The target is coenzyme PQQ synthesis protein D (PqqD) from Shimia.

Target sequence: MKNVGYQNASLCWQAARECSVETNSKGAILTERACGTRHYLNATAAIVYLLCDKCHSTEDIAGFIAEQFSLENLPIDDVQGALDQLQAKGLIQRG

Starting nanobody, numbered sequentially along the chain: QVQLVESGGGLVQPGRSLRLSCAASGYISSRRYVAWYRQAPGKQRELVASILGNGKINYADSVKGRFTISRDNGKNTVYLQMNSLKPEDTAVYYCNVNLLDYWGQGTQVTVSS

Predicted complex (target, then binder):
């Protein structure tokens, strides 16, 4: 029973580097503090990134998006795609 | 779009407590993510506490054991109980449910001797 909580924590996502974040209804602009590189994220990717805070798993993020956009099913594949892209850019990592 | 109004901030001495409230202008599903964030001058907005749709609660490490997030779905309200306040908790506190659209004026919390 106690291992269920550890399971969820081991699947959490976090930011991999320090960025400043500017948001609006269409998405976000991330600016890396170390080099000034900018990344432009659409609304879904921005939400995914903002929930990479050491405490949210892929399923948690999908649940947020399903409720936010009134989806009938968890968009696990779309969320995983956004996570893969963010990870490939070095913006997030597994916690 | 749901609009959120934060209240309950103030100037307090270290070690004291405050309770923040966040009143929503429209219905908030019991499954909707709700969170408190804070932003100190010159710093980025950071997560303080959140409640996920499945009821899971998360806290930033800096506030664990001192702060408690809760929601009252009947009153469409989210709360943050802040105990054992420290000067580093000084910030404007915001509640939010959609991350991108609405970041209102927030409520100022100042912890100073």
């Amino acid at each position: 029973m106690k291992n269920v909580g550890y399971q969820n924590a081991s699947l959490c996502w976090q930011a991999a580097r320090e960025c400043s974040v500017e948001t609006n209804s269409k998405g976000a602009i991330l600016t890396e503090r170390a080099c000034g590189t900018r990344h432009y994220l659409n609304a879904t990717a921005a939400i995914v990134y903002l929930l990479c805070d050491k405490c949210h798993s892929t399923e948690d993020i999908a649940g947020f998006i399903a409720e936010q956009f009134s989806l009938e099913n968890l968009p696990i594949d779309d969320v995983q795609g956004a996570l893969d892209q963010l990870q490939a850019k070095g913006l997030i990592q597994r916690g | 779009q749901v609009q959120l109004v934060e209240s309950g901030g103030g100037l307090v001495q270290p070690g004291r407590s405050l309770r923040l409230s966040c009143a929503a202008s429209g219905y908030i599903s019991s499954r909707r993510y709700v969170a408190w964030y804070r932003q100190a001058p010159g710093k980025q907005r950071e997560l303080v506490a959140s409640i996920l749709g499945n009821g899971k609660i998360n806290y930033a490490d800096s506030v664990k054991g001192r702060f408690t997030i809760s929601r009252d779905n009947g009153k469409n309200t989210v709360y943050l109980q802040m105990n054992s306040l420290k000067p580093e908790d000084t910030a404007v506190y915001y509640c939010n449910v959609n991350l991108l659209d609405y970041w209102g004026q927030g409520t100022q919390v100042t912890v100073s001797s």

All structures and outcomes here are a model's predictions, untested by experiment.

## Design 1: L52Y

Binder L52, in CDR2, rests against target D60. What happens when L52Y puts an aromatic ring there?

Predicted binding is much weaker, and the starting design remains the incumbent. The model finds no reliable pose, so there are no new contacts to read. Tyrosine may simply fit poorly in the space leucine occupies.

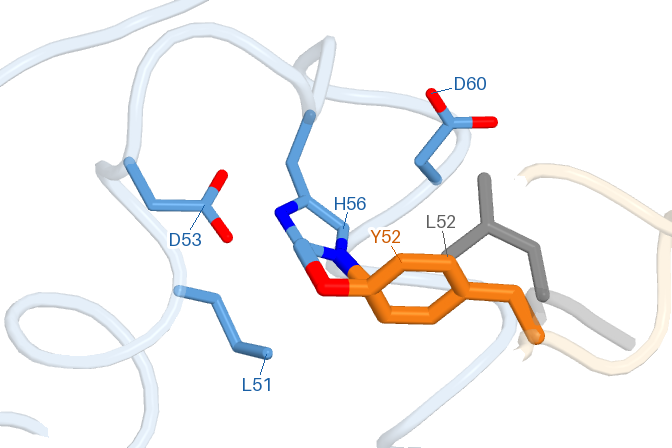
L52Y, with the old side chain in gray, the new one in orange and target L51, D53, H56 and D60 in blue. Only one of the repeated predictions is pictured each time, with dashes for its possible hydrogen bonds; some don't hold up in repeat predictions, and the text doesn't count them.

## Design 2: S50D and L99E

Binder S50 in CDR2 grazes target H56, while L99 in CDR3 lies against target L50, L51 and F64. How does the design fare with S50D and L99E?

The pair is predicted to be very damaging and is dropped. No dependable complex emerges. Burying a glutamate among hydrophobic side chains is a likely cost, although the two changes cannot be separated.

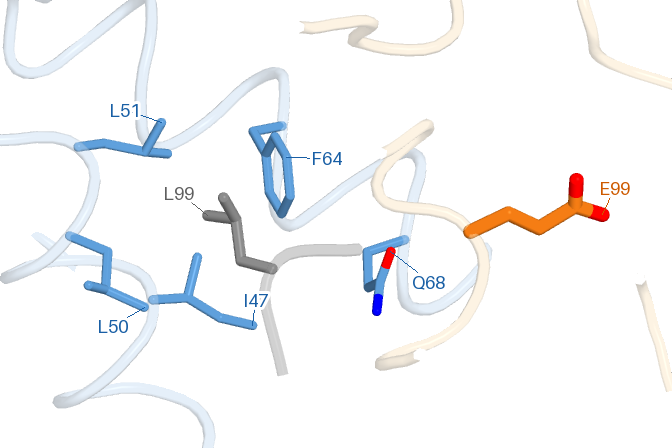
L99E, laid onto the earlier pose, with target I47, L50, L51, F64 and Q68.

## Design 3: K56H and L100T

Binder K56 in CDR2 forms a salt bridge with target D60, and L100 in CDR3 touches target T23, A43 and I47. What do K56H and L100T do together?

This design is far inferior by the score, so the incumbent stays. Its placement is uncertain. Histidine is mostly uncharged and threonine offers less nonpolar surface than leucine, so either change could be responsible.

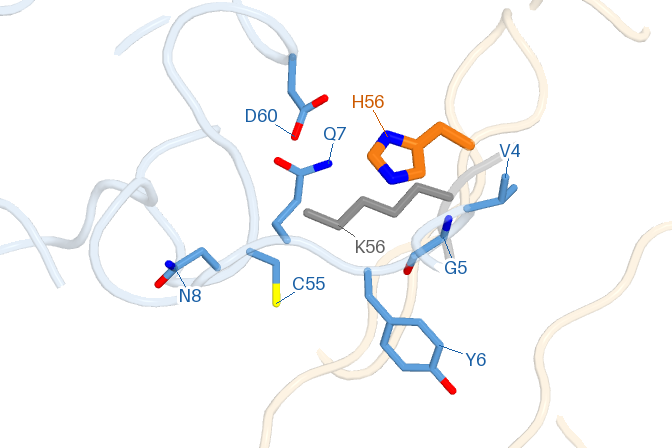
K56H, with target residues including Y6, Q7, C55 and D60.

## Design 4: S29R

In CDR1, binder S29 only just reaches target E67. What follows from S29R?

Predicted binding is stronger, and this design becomes the incumbent. R29 forms a salt bridge with target E67. The gain probably comes from a side chain long enough to bring a positive charge to that carboxylate.

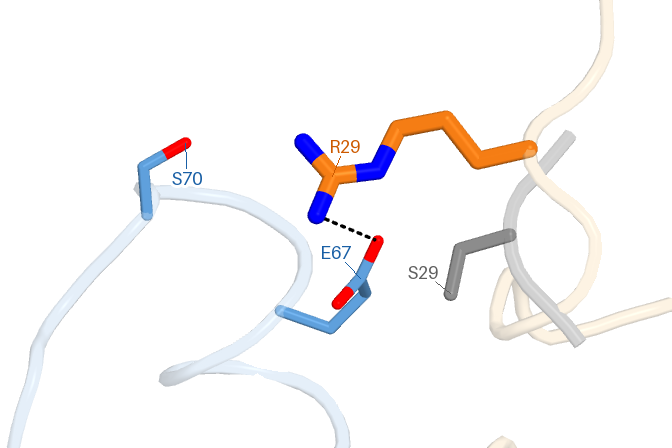
S29R, with target E67 and S70.

## Design 5: Y33N

Binder Y33 in CDR1 sits against target L51 and F64. How does Y33N affect the design?

The change is predicted to be very harmful, and tyrosine stays. The model cannot settle on a pose. A small polar amide is probably a poor substitute for a broad ring covering two hydrophobic residues.

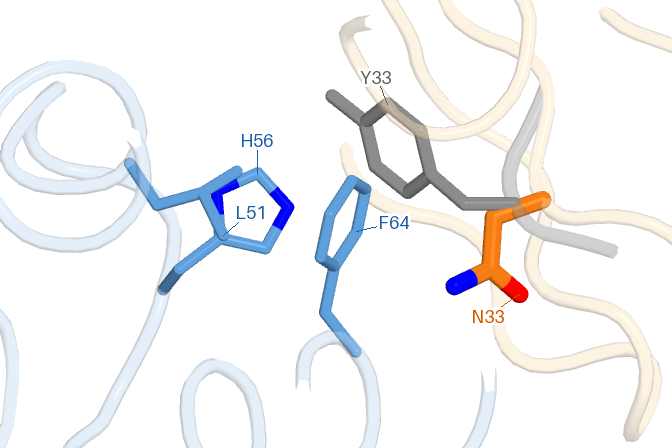
Y33N, laid onto the earlier pose, with target L51, H56 and F64.

## Design 6: Y33I and L99I

Binder Y33 and L99 share target L51 and F64, and L99 also meets target L50. What is the effect of Y33I with L99I?

Much weaker binding is predicted, and neither change is kept. No trustworthy pose results. Isoleucine is hydrophobic but branches close to the backbone, which suggests that shape matters at one or both positions.

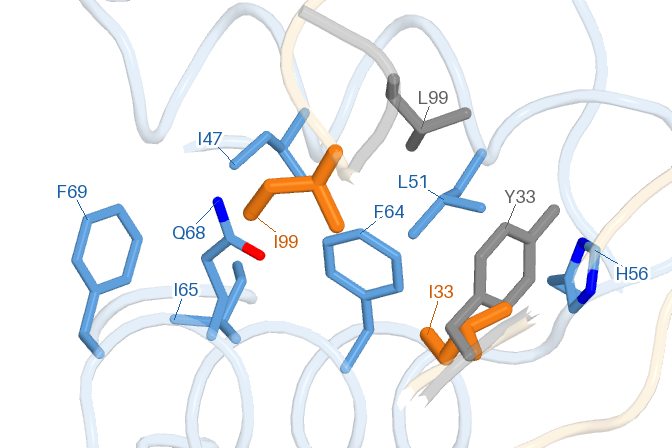
Y33I and L99I, laid onto the earlier pose, with target residues including I47, L51, H56 and F64.

## Design 7: L52I

In the incumbent, binder L52 contacts target H56 and D60. What happens when L52I moves the side chain's branch point?

By the score the design is inferior, so leucine stays. I52 merely brushes target H56, and the bridge from binder R29 to target E67 disappears. Binder R32 gains a hydrogen bond to the backbone of E67, and binder L99 reaches target I47, but these apparently do not compensate.

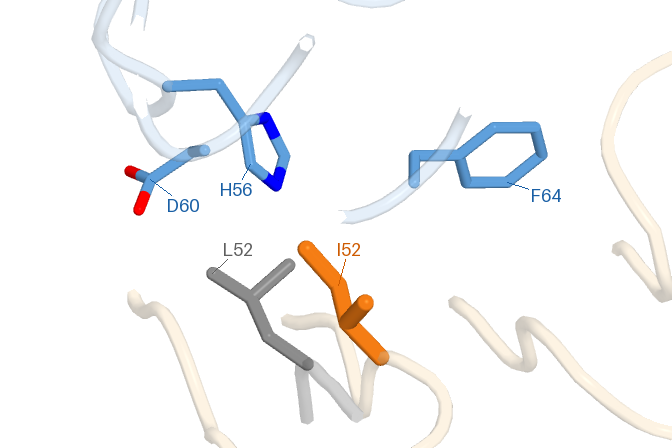
L52I, with target H56, D60 and F64.

## Design 8: R32N and D101W

Binder R32 in CDR1 hydrogen-bonds to target Q68, while D101 in CDR3 has only a glancing contact with target S25. Where do R32N and D101W lead?

Together they are predicted to be advantageous, and both enter the incumbent. N32 has no stable target contact, but W101 lies against target S25, I47 and Q68. Binder R31 gains packing and a salt bridge with target E67, and binder L99 adds target I47. The large indole plausibly extends the hydrophobic interface, though this design isolates neither change.

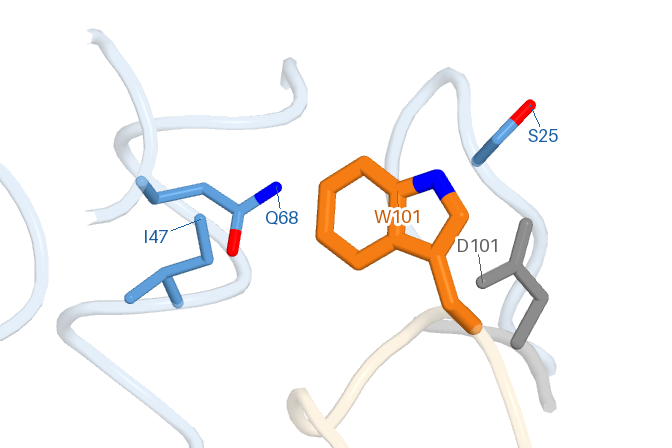
D101W, with target S25, I47 and Q68.

## Design 9: L52I

Binder L52 still touches target H56 and D60. How does L52I behave now that N32 and W101 are present?

Predicted binding is far weaker, and the change is discarded. I52 keeps target D60 but no longer packs against H56. Both tests of isoleucine loosen that contact, suggesting that leucine's shape reaches the histidine better.

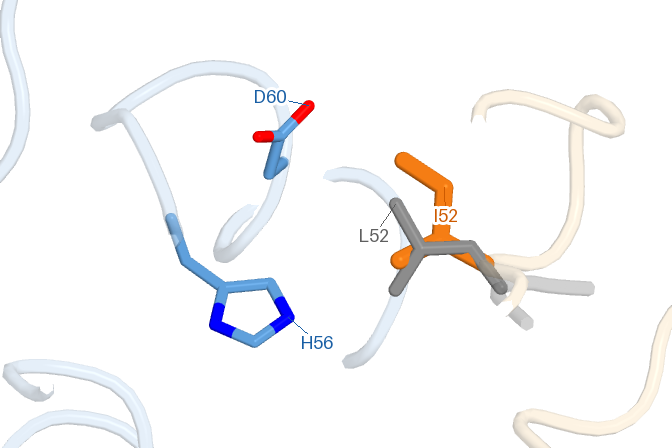
L52I, with target H56 and D60.

## Design 10: R31F

Binder R31 in CDR1 lies along target E67 and forms a salt bridge with it. What comes of R31F?

The change is predicted to be helpful and is carried forward. F31 makes no lasting contact with the target, but its neighbor N32 now touches target F64 and E67 and hydrogen-bonds to Q68. The benefit may be indirect, with the loop settling so that N32 can engage.

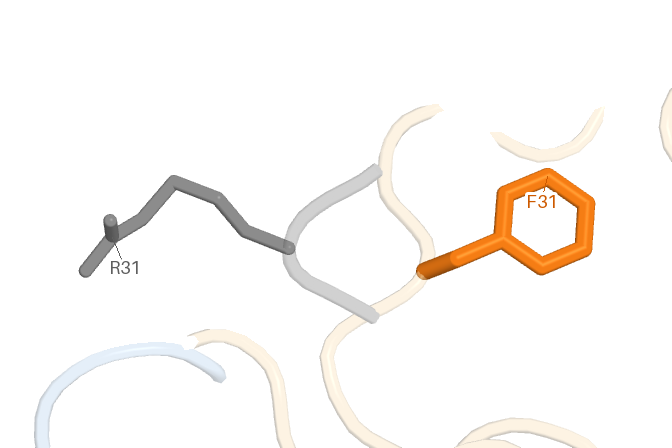
R31F, with the old binder laid onto the new pose and no target residue near enough to draw.

## Design 11: N58Y

Binder N58 in CDR2 touches target C55 and hydrogen-bonds to target H56. What does N58Y do?

Binding is predicted to be weaker, so asparagine is retained. Y58 keeps the C55 contact without the hydrogen bond. Binder Y33 and S50 also lose their interactions with target H56, and binder L47 loses C55, although L52 gains target F64. The bulkier ring seems to disturb the network around the histidine.

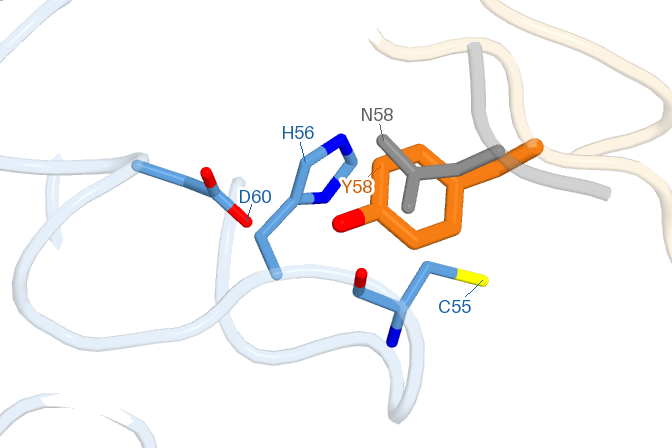
N58Y, with target C55, H56 and D60.

## Design 12: N32R

Binder N32 meets target F64 and E67 and hydrogen-bonds to Q68. What if N32R brings back the starting residue?

The reversal is predicted to be very damaging, and the incumbent holds. R32 touches only target E67. Binder N58 loses target C55, and binder N98 loses target F64 and Q68. In the present loop, compact asparagine appears to fit where arginine unsettles other contacts.

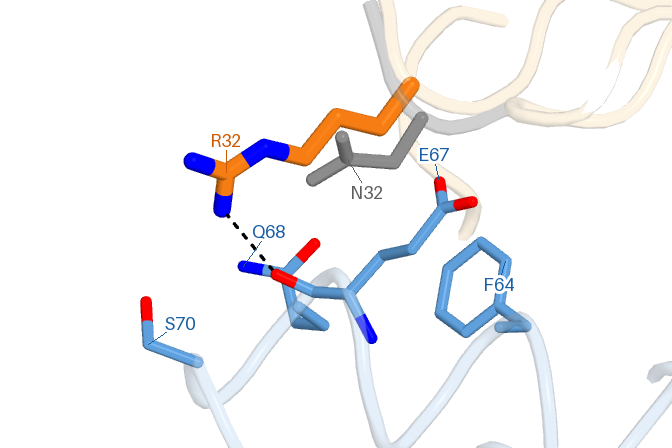
N32R, with target F64, E67, Q68 and S70.

## Design 13: Y33H and S50D

Binder Y33 covers target L51, H56 and F64, and binder S50 hydrogen-bonds to that same H56. How do Y33H and S50D compare?

The result is far inferior by the score and is set aside. D50 preserves the hydrogen bond, but H33 retains only target F64. Binder N98 loses target F64 and Q68, and W101 loses target F69. The smaller, more polar ring is a plausible cause, though the new charge may contribute.

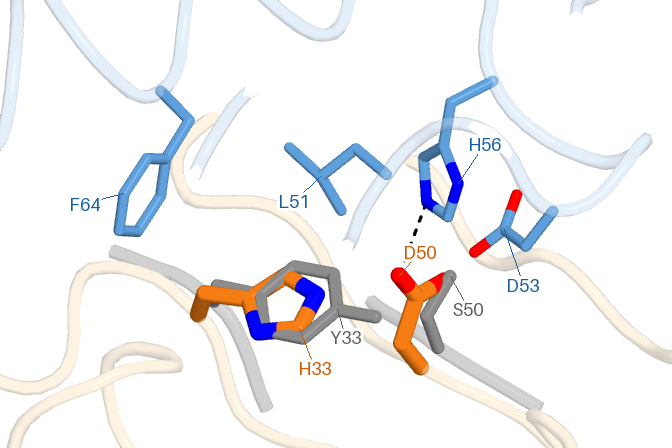
Y33H and S50D, with target L51, D53, H56 and F64.

## Design 14: Y33E and W101Q

Binder Y33 contacts target L51, H56 and F64, while W101 spans target S25, I47, Q68 and F69. What happens with Y33E and W101Q?

Predicted binding becomes much weaker, so both aromatic residues stay. The model cannot place this binder reliably. Flexible polar side chains probably cover these largely nonpolar surfaces poorly, but each change's share is unknown.

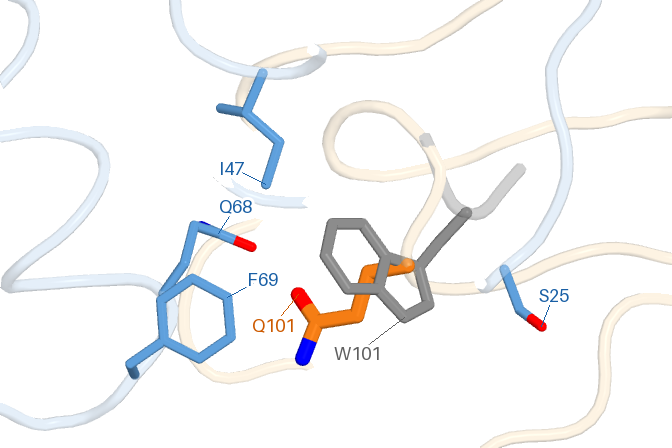
W101Q, with target S25, I47, Q68 and F69.

## Design 15: L52H and G53A

In CDR2, binder L52 rests on target H56 and D60, and G53 skims target E67. What results from L52H with G53A?

The combination is predicted to be very harmful and is not adopted. H52 touches and hydrogen-bonds to target H56 but leaves D60, while A53 still only skims E67. Binder Y33 and S50 lose their interactions with H56, and binder N98 loses target F64. The new hydrogen bond seemingly cannot offset the disruption around it.

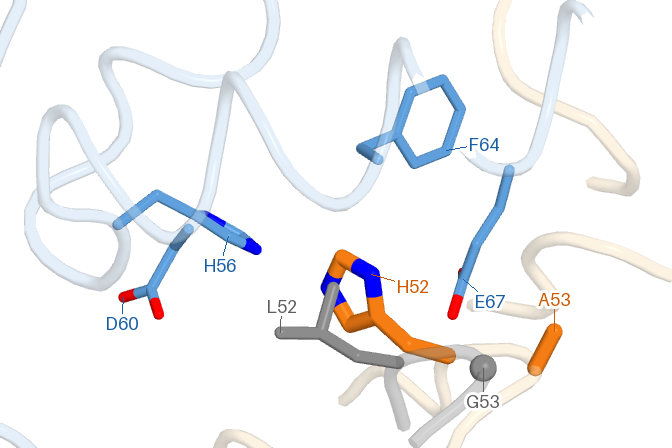
L52H and G53A, with target H56, D60, F64 and E67.

## Design 16: K56Y

Binder K56 lies against target D60 and pairs with its charge. How does K56Y fare?

It is far inferior by the score, leaving the incumbent in place. No convincing pose is found. Neutral tyrosine cannot form the salt bridge, a likely reason that also fits the earlier design containing K56H.

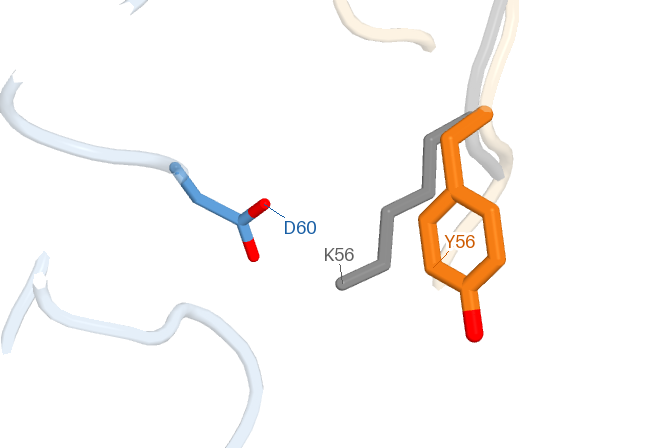
K56Y, laid onto the earlier pose, with target D60.

## Design 17: L99W

Binder L99 nestles among target I47, L50, L51 and F64. What is the effect of a larger hydrophobic residue, as in L99W?

The model predicts much weaker binding, and leucine is kept. Without a reliable pose the reason is uncertain, but the indole may be too large for a hollow that leucine already fills.

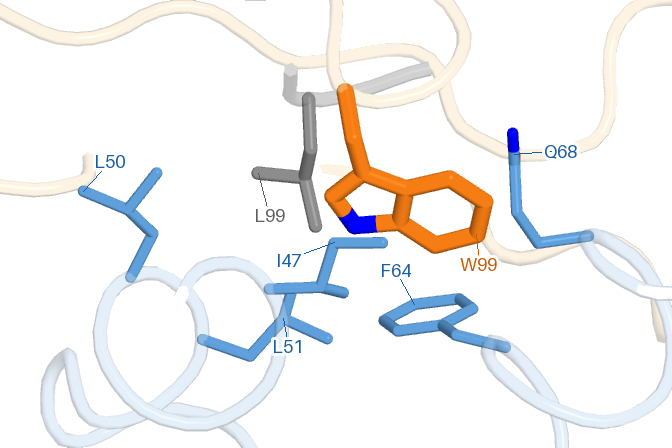
L99W, with target I47, L50, L51, F64 and Q68.

## Design 18: N32Y and K56R

Binder N32 touches target F64 and E67 and hydrogen-bonds to Q68, while binder K56 bridges to target D60. What do N32Y and K56R bring?

They are predicted to be highly damaging, and neither is retained. R56 keeps the packing and salt bridge with D60. Y32 lies against target G63, F64 and E67 but lacks the Q68 hydrogen bond. Binder S30 gains a hydrogen bond to target E67, while W101 loses target F69. The contacts point toward position 32, though K56R cannot be excluded.

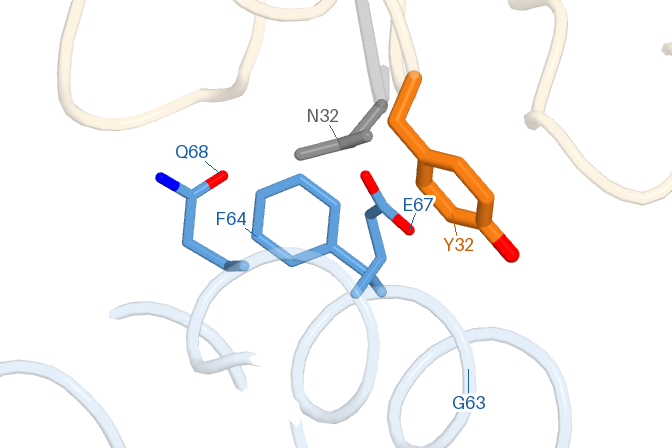
N32Y, with target G63, F64, E67 and Q68.

## What does this target want from a binder?

The best design overall is design 10, which carries S29R, R31F, R32N and D101W and is far superior to the start by the score.

Its sequence: QVQLVESGGGLVQPGRSLRLSCAASGYIRSFNYVAWYRQAPGKQRELVASILGNGKINYADSVKGRFTISRDNGKNTVYLQMNSLKPEDTAVYYCNVNLLWYWGQGTQVTVSS

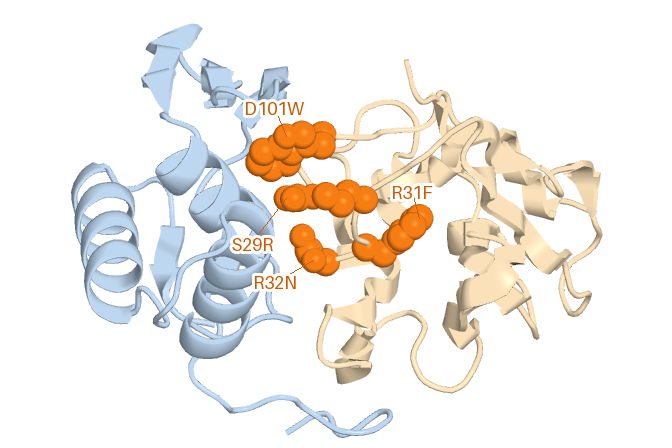
The final complex, with the target in pale blue, the binder in pale orange and side chains that differ from the start as orange spheres.

The predictions favor closely fitted cover for the hydrophobic surface around target I47, L50, L51 and F64. On the binder, that means tyrosine at 33, leucines at 99 and 100, and tryptophan at 101, with N98 alongside. The evidence for positions 100 and 101 comes from contacts and paired changes only.

Around target C55, H56 and D60, they favor small hydrogen-bonding residues at binder positions 50 and 58, leucine at 52 and a positive lysine at 56. The binder's framework also contributes, with Q44 hydrogen-bonding to the backbone of target C19 and L47 touching target D53 and C55, though neither is varied here.

In CDR1, the preferred arrangement is a compact N32 that hydrogen-bonds to target Q68, with F31 apparently helping indirectly. Binder R29 is predicted to help when introduced, but its salt bridge is not among the final contacts.

The predictions argue against small or charged replacements on the hydrophobic patch, extra bulk at binder positions 32, 52, 58 and 99, and removing the charge at 56. Even swapping leucine for isoleucine at 52 is costly in the model, so shape appears to matter along with chemical class.